User: The target is the ATP-binding region of an ATPase domain protein from Actinomycetes.

Target sequence: MSADFELRCTISPDLGYIRGLLSIHGRHHGLSGERLEDLLVAVNEAVTNVLDHGGRAGLVIARAHERGITVEVLDSGGGLTAEHLKAAHVDPTGKSGFGLWVIQHLCDQVTLEQTDRGSVLSLHFHHRPDAVDSQERRTTGKSGPRRATP

Starting nanobody, numbered sequentially along its chain: DVQLVESGGGLVQPGGSLRLSCAASGFTISTYTMSWFRQAPGKEREFIGAIYPVPDAEYYAVSEKGRFTISRDNSKNTLYLQMNSLRPEDTAVYYCAALESLFEHPTHENADYWGQGTLVTVSS

Modelled complex:
Amino acid sequence: MSADFELRCTISPDLGYIRGLLSIHGRHHGLSGERLEDLLVAVNEAVTNVLDHGGRAGLVIARAHERGITVEVLDSGGGLTAEHLKAAHVDPTGKSGFGLWVIQHLCDQVTLEQTDRGSVLSLHFHHRPDAVDSQERRTTGKSGPRRATP
Amino acid sequence: DVQLVESGGGLVQPGGSLRLSCAASGFTISTYTMSWFRQAPGKEREFIGAIYPVPDAEYYAVSEKGRFTISRDNSKNTLYLQMNSLRPEDTAVYYCAALESLFEHPTHENADYWGQGTLVTVSS
Repeated sequence: MSADFELRCTISPDLGYIRGLLSIHGRHHGLSGERLEDLLVAVNEAVTNVLDHGGRAGLVIARAHERGITVEVLDSGGGLTAEHLKAAHVDPTGKSGFGLWVIQHLCDQVTLEQTDRGSVLSLHFHHRPDAVDSQERRTTGKSGPRRATP
Repeated sequence: DVQLVESGGGLVQPGGSLRLSCAASGFTISTYTMSWFRQAPGKEREFIGAIYPVPDAEYYAVSEKGRFTISRDNSKNTLYLQMNSLRPEDTAVYYCAALESLFEHPTHENADYWGQGTLVTVSS
């Protein structure tokens, strides 16, 4: 993963193509298995929030870089605030806050910025060891070296 | 029969601009992921960027984003590469490629169709 790449998609009610393209982008840049699914779920919740509670218009920009993948979700309506994120963190069982809680739980870092074009929610997924090795400890984590080590 | 024919290459001075065309026949580009690659002498073929067959979805190497723009004209079944601020290291044979699989990343190993290439030389 030596080159930085950018995927750019307009937000629309057809979430299938966004999920498909993000899946391609993530796999190409070393994200697979459970971490890729975490990214896809988190972005789906963020985009759904724009569609259901925000301005219903925006942009998804995914960037691969040396440290991992960052997905920016722009909501042109600008409705999401730091208070919403904080409230969702405190009460994950609230229906209005569950998606934001999921996002915060699945990402390595979440940041929010208010801009002239709206709110930008940034979802950070840090690199793990290469995608092939990410599955080595998934099923036998109770006892360390029961299998051959990587 | 399927064909991709690149044109518009040539000799250009550093800092100049050039627009490459890729005319497609035998298939409809609007349903394919269309991409540009280049190959400098002695190097492997390098991906430049792609335009996906979905609204407003583009994928670029970041280092080229500000200088190169991919576009298409579906009515002419033609893909374009606009290159600005050209440098000597942009000297290469430029290829267009088509990939039918919507959700695969374009690589030089998975493209379904390739053009013959057009030479761009950037030299003073």

Reply: Every structure and outcome here is computed rather than measured, with each effect judged by comparing predicted interfaces.

User: With the starting nanobody as the reference, what does Y59N/F103Y do?

Reply: It comes out behind in the prediction. In the reference, Y59 in CDR2 lies against target F5, E6, L7 and H25 and hydrogen-bonds to H29, while F103 in CDR3 covers target Y17, G20 and I24. The variant has no reliable pose, so its contacts are unknown. Losing the ring at 59 or adding a hydroxyl at 103 could each be responsible.

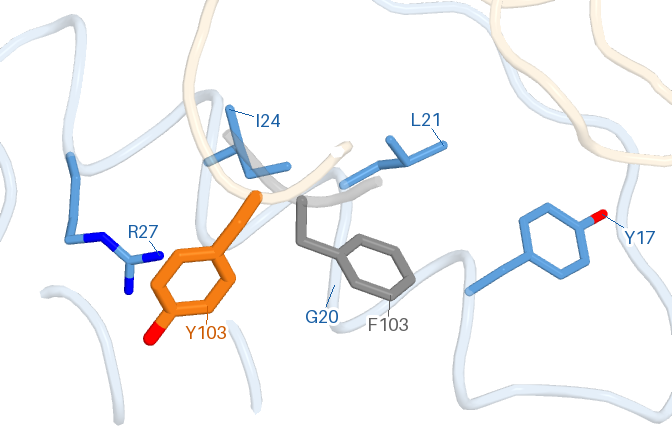
F103Y is laid onto the reference pose near target Y17, G20 and I24, with the old side chain gray, the new one orange and target residues blue. These views use one predicted model apiece and draw its polar contacts as dashes; the description keeps to bonds found in a majority of the models.

User: What about Y52W/P55A?

Reply: This is a poorer predicted binder. Both sites are in CDR2, where Y52 rests on target L21 and P55 only grazes target Y17. The new placement is uncertain. Tryptophan may be too bulky, or removing proline may loosen the loop.

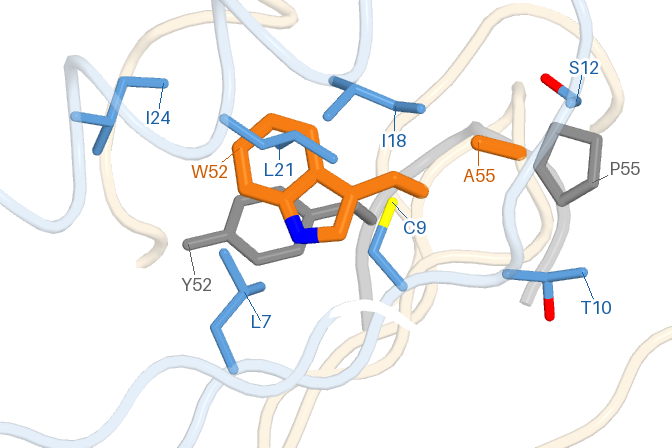
Y52W/P55A is shown with target residues including L7, T10 and L21.

User: And Y52V alone?

Reply: The prediction puts it behind the reference. No dependable pose emerges, but valine is probably too short to replace the tyrosine ring against L21 on the target helix.

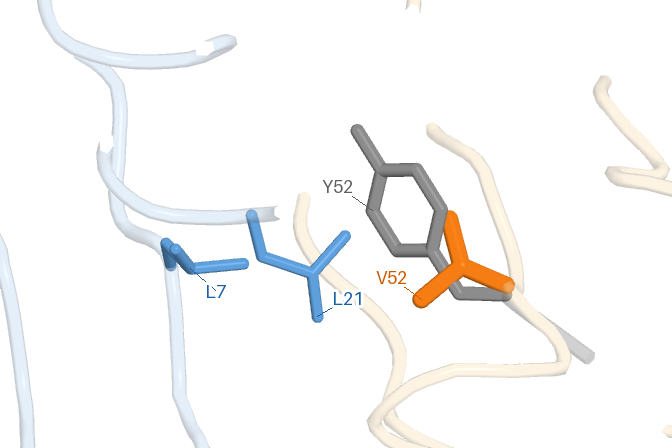
Y52V is overlaid on the reference pose beside target L7 and L21.

User: How does Y59D/F103L fare?

Reply: It is a poorer predicted binder. It removes both the ring that reaches target F5, L7 and H25 and the one over Y17, G20 and I24, and the new contacts are unresolved. A charge beside nonpolar residues may be costly, though the smaller leucine could also contribute.

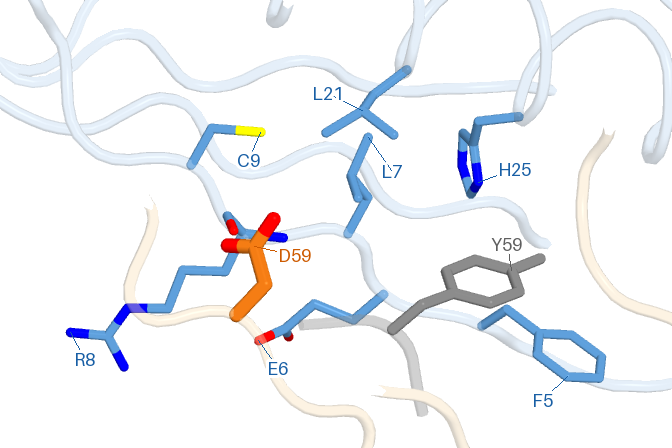
Y59D is laid onto the reference pose near target F5, L7 and H25.

User: What does the charge reversal E104K do?

Reply: It falls behind in the prediction. E104 in CDR3 only brushes target I24, and the lysine variant cannot be placed reliably, so the contacts do not explain the result.

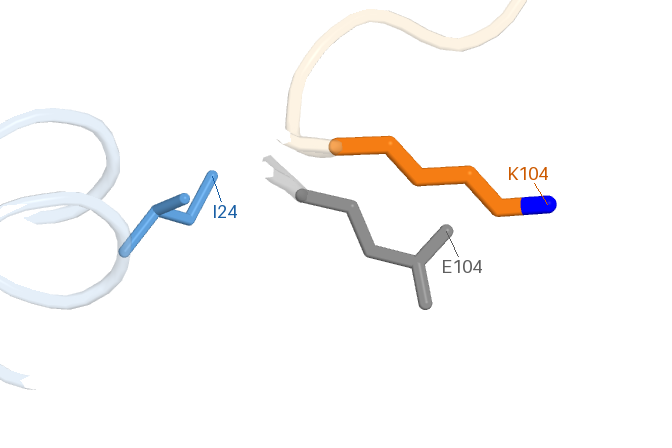
E104K is shown beside target I24.

User: What about Y52M/D56F?

Reply: Predicted binding is poorer. Methionine replaces the ring on target L21, while phenylalanine replaces a CDR2 aspartate that skims target R8, C9 and T10. With the pose uncertain and the substitutions made together, neither can be singled out.

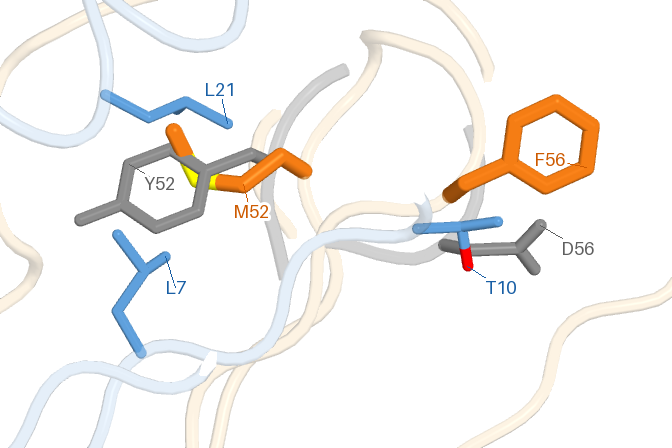
Y52M/D56F is shown with target L7, T10 and L21.

User: How does H105N compare?

Reply: It trails the reference in the prediction. H105 in CDR3 leans on target H28. The variant's contacts are unknown, but the smaller asparagine plausibly offers that histidine less surface than a ring does.

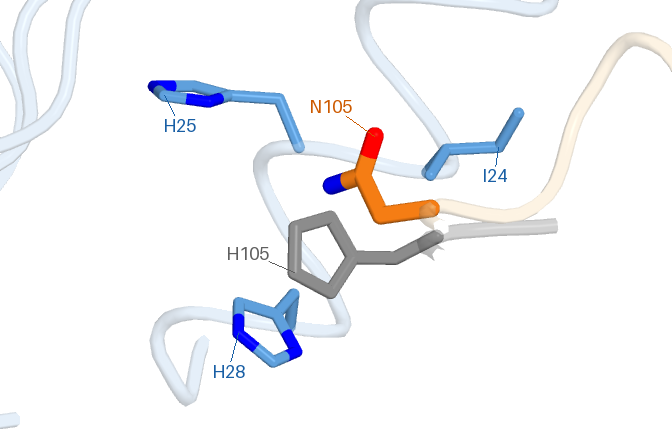
H105N is overlaid on the reference pose near target I24, H25 and H28.

User: And Y52I?

Reply: This variant is a poorer predicted binder, with no trustworthy pose. Isoleucine is chemically a reasonable partner for target L21, so the result suggests that tyrosine supplies more than hydrophobicity, perhaps reach or a flat face.

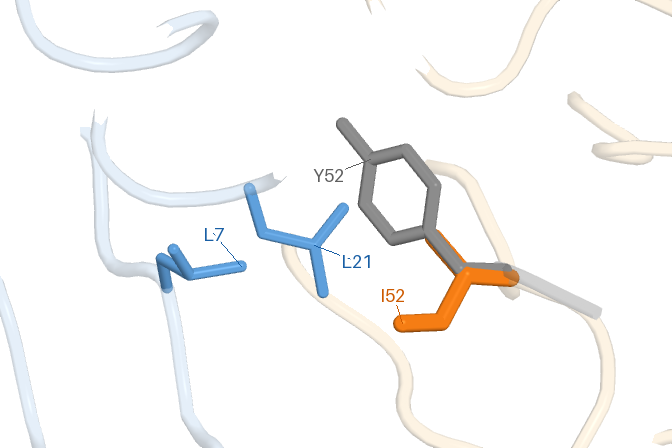
Y52I is laid onto the reference pose beside target L7 and L21.

User: What happens with Y52M/E104M?

Reply: The pair comes out behind in the prediction. Flexible methionines replace the ring on target L21 and the glutamate near target I24, and no clear arrangement results. This fits a need for Y52, although position 104 may share the blame.

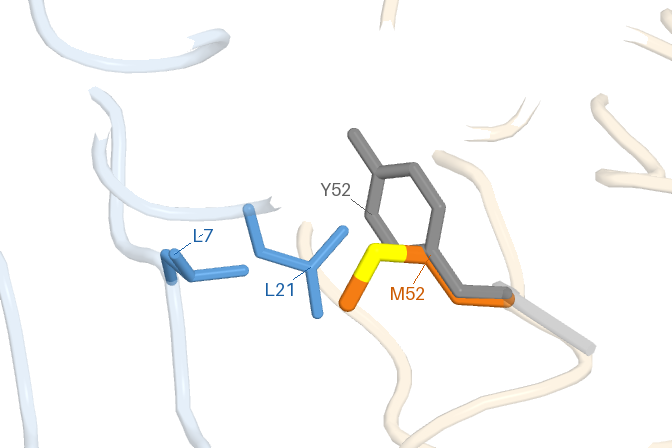
Y52M is superimposed on the reference pose with target L7 and L21.

User: What about V54I/Y59R?

Reply: It is a poorer predicted binder. In the reference, V54 in CDR2 touches target Y17, and Y59 spans the target's strand and helix. The new contacts are uncertain. Arginine may suit the surface around target F5 and L7 badly, or isoleucine may crowd Y17.

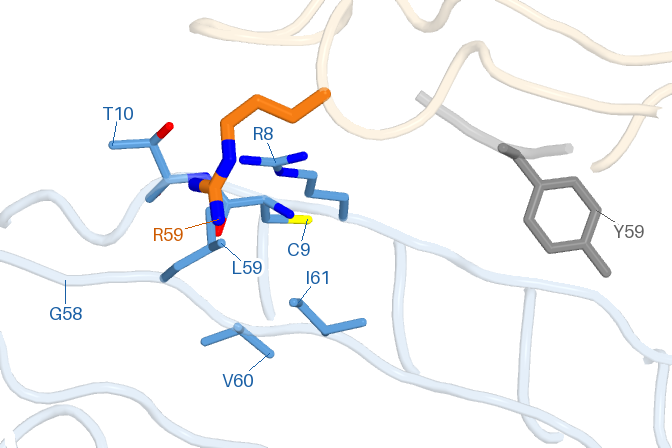
Y59R is laid onto the reference pose, with target residues including R8, C9 and T10.

User: What does H105F do?

Reply: It comes out ahead in the prediction and becomes the reference. Histidine contacts target H28, whereas phenylalanine lies against both H25 and H28. The pose shifts, and binder Y52 gains a hydrogen bond to target H25. The larger, nonpolar ring probably covers this side of the helix more fully.

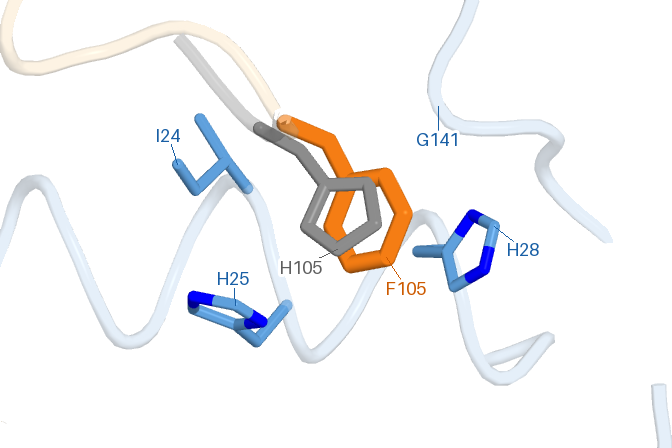
H105F is shown near target I24, H25 and H28, with the old binder laid onto the new pose.

User: On that background, how does P55G/A111M fare?

Reply: It is a better predicted binder, and both substitutions carry forward. P55 only grazes target T10, whereas the G55 backbone hydrogen-bonds to target Y17. The backbones of binder P53 and A57 also bond to Y17, and A57 settles against it, while binder D56 loses a backbone bond to T10. Position 111 in CDR3 makes no lasting target contact before or after. Glycine may let CDR2 reshape around Y17, but its effect is not isolated.

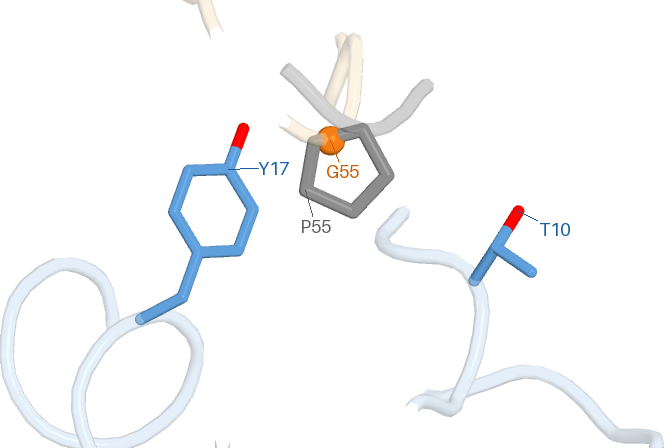
P55G is shown with target T10 and Y17.

User: What about Y59L/H108E?

Reply: The prediction places it ahead, making it the new reference. L59 keeps tyrosine's contacts with target F5, L7 and H25 but gives up E6 and the hydrogen bond to H29. Binder P53 also loses its bond to target Y17, and binder A61 its contact with target F5. Position 108 in CDR3 has no steady contact either way. These losses do not explain the gain. Leucine may fit the nonpolar patch more comfortably, but H108E could contribute too.

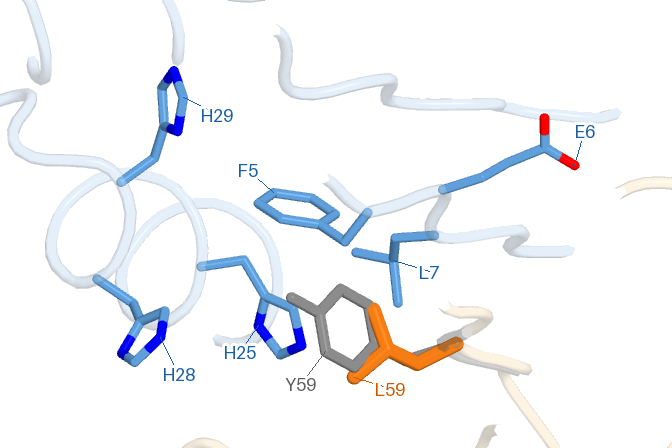
Y59L is shown among target F5, L7, H25 and H29.

User: And Y52L?

Reply: It is a far poorer predicted binder. In this reference, Y52 rests against target L21 and H25 and hydrogen-bonds to H25. Leucine has neither the ring nor the hydroxyl, which may be why the variant finds no reliable pose.

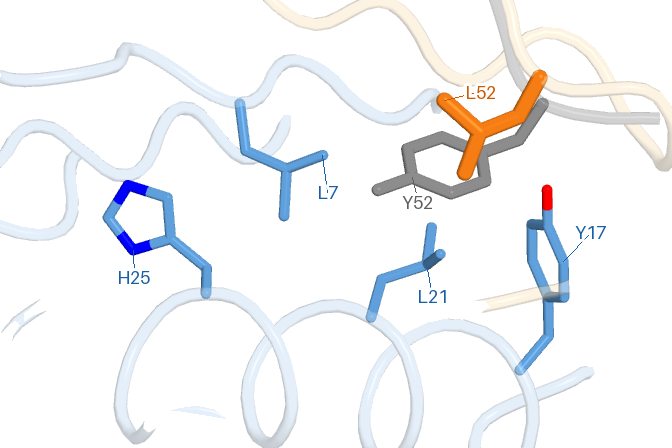
Y52L is shown with target L7, Y17, L21 and H25.

User: What does F105Y do?

Reply: It comes out about level in the prediction, so F105 stays. Tyrosine keeps target H25 and H28, adds I24 and H29, and hydrogen-bonds to H29. Elsewhere, binder F47 gains contact with target F5 and binder Y52 with target L7, but binder Y52 and L59 both lose their hold on H25. The gains and losses seem to cancel.

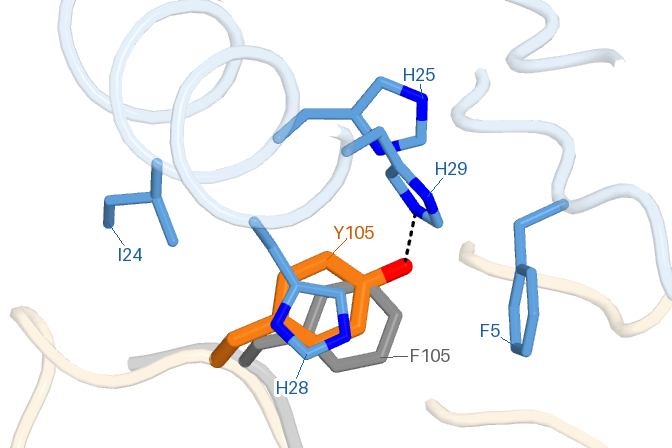
F105Y is shown near target I24, H25, H28 and H29.

User: How does A57D compare?

Reply: It lands far behind in the prediction. A57 in CDR2 sits against target C9. Aspartate keeps that contact, reaches Y17 and L21, and hydrogen-bonds to Y17 and the T10 backbone. Binder Y52 and L102 gain contacts too, so the contacts alone do not explain the drop. Stripping water from a carboxylate in this partly nonpolar spot may cost more than the new bonds repay.

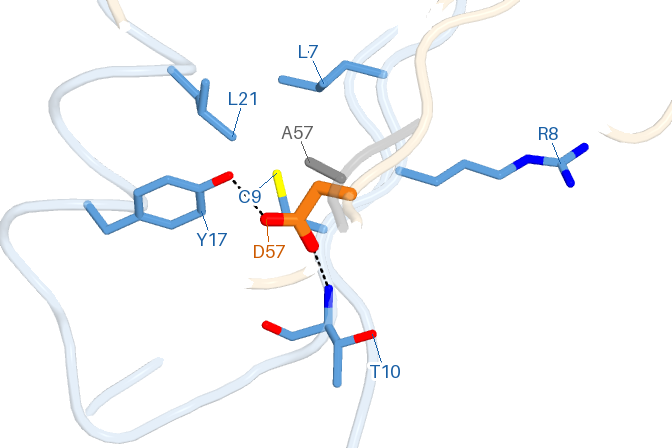
A57D is shown among target C9, T10, Y17 and L21.

User: What about G55W/F105H?

Reply: Predicted binding is about unchanged, and the reference stays. G55 has only slight contact with target Y17 in this reference, while W55 covers S12, D14 and Y17 and hydrogen-bonds to D14. H105 keeps target H25 and H28 and hydrogen-bonds to both. Binder P53 and L102 gain contacts with Y17, but Y52 no longer rests against H25, and binder K65 loses its salt bridge to target E6. Since histidine at 105 trails phenylalanine in the earlier comparison, tryptophan may be offsetting a loss.

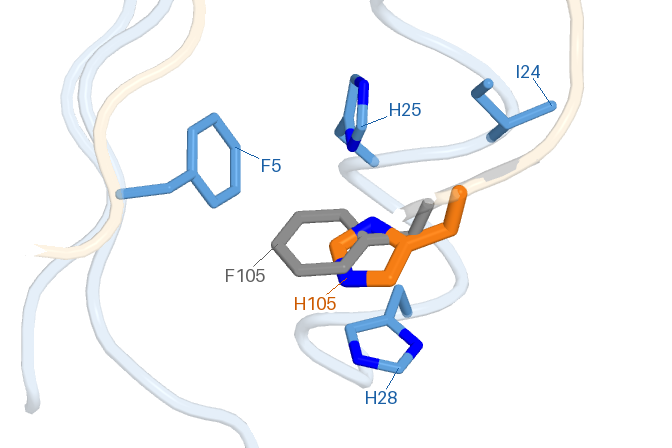
F105H is shown with target F5, I24, H25 and H28.

User: Which design is best overall?

Reply: The one carrying P55G/Y59L/H105F/H108E/A111M, a far better predicted binder than the start, with a confidently modelled interface.

Its sequence: DVQLVESGGGLVQPGGSLRLSCAASGFTISTYTMSWFRQAPGKEREFIGAIYPVGDAELYAVSEKGRFTISRDNSKNTLYLQMNSLRPEDTAVYYCAALESLFEFPTEENMDYWGQGTLVTVSS

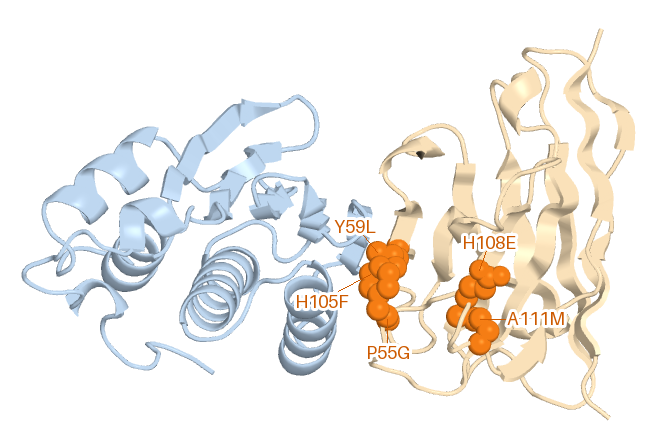
The whole final complex shows the target in pale blue and the binder in pale orange, with side chains that differ from the start as orange spheres.

User: What does this target want from a binder?

Reply: The predictions favor a binder that pairs with the target's strand and covers the neighboring helix. Along the strand, binder E58 and Y60 make backbone hydrogen bonds to target R8 and E6, binder V62 meets D4 and F5, and binder K65 forms a salt bridge with E6. None of these is varied.

In CDR2, they favor tyrosine at 52 against target L21 and H25, and small, neutral alanine over aspartate at 57. Leucine at 59 and glycine at 55 also look suitable, though each arrives with another substitution, and V54 stays against target Y17. In CDR3, they favor phenylalanine or tyrosine at 105 against target H25 and H28, with binder F103 retained over G20, L21 and I24.

They disfavor aliphatic replacements at 52, lysine at 104 and asparagine at 105. Asparagine, aspartate and arginine at 59 also look unfavorable, on paired evidence only. Extra hydrogen bonds do not by themselves improve predicted binding here.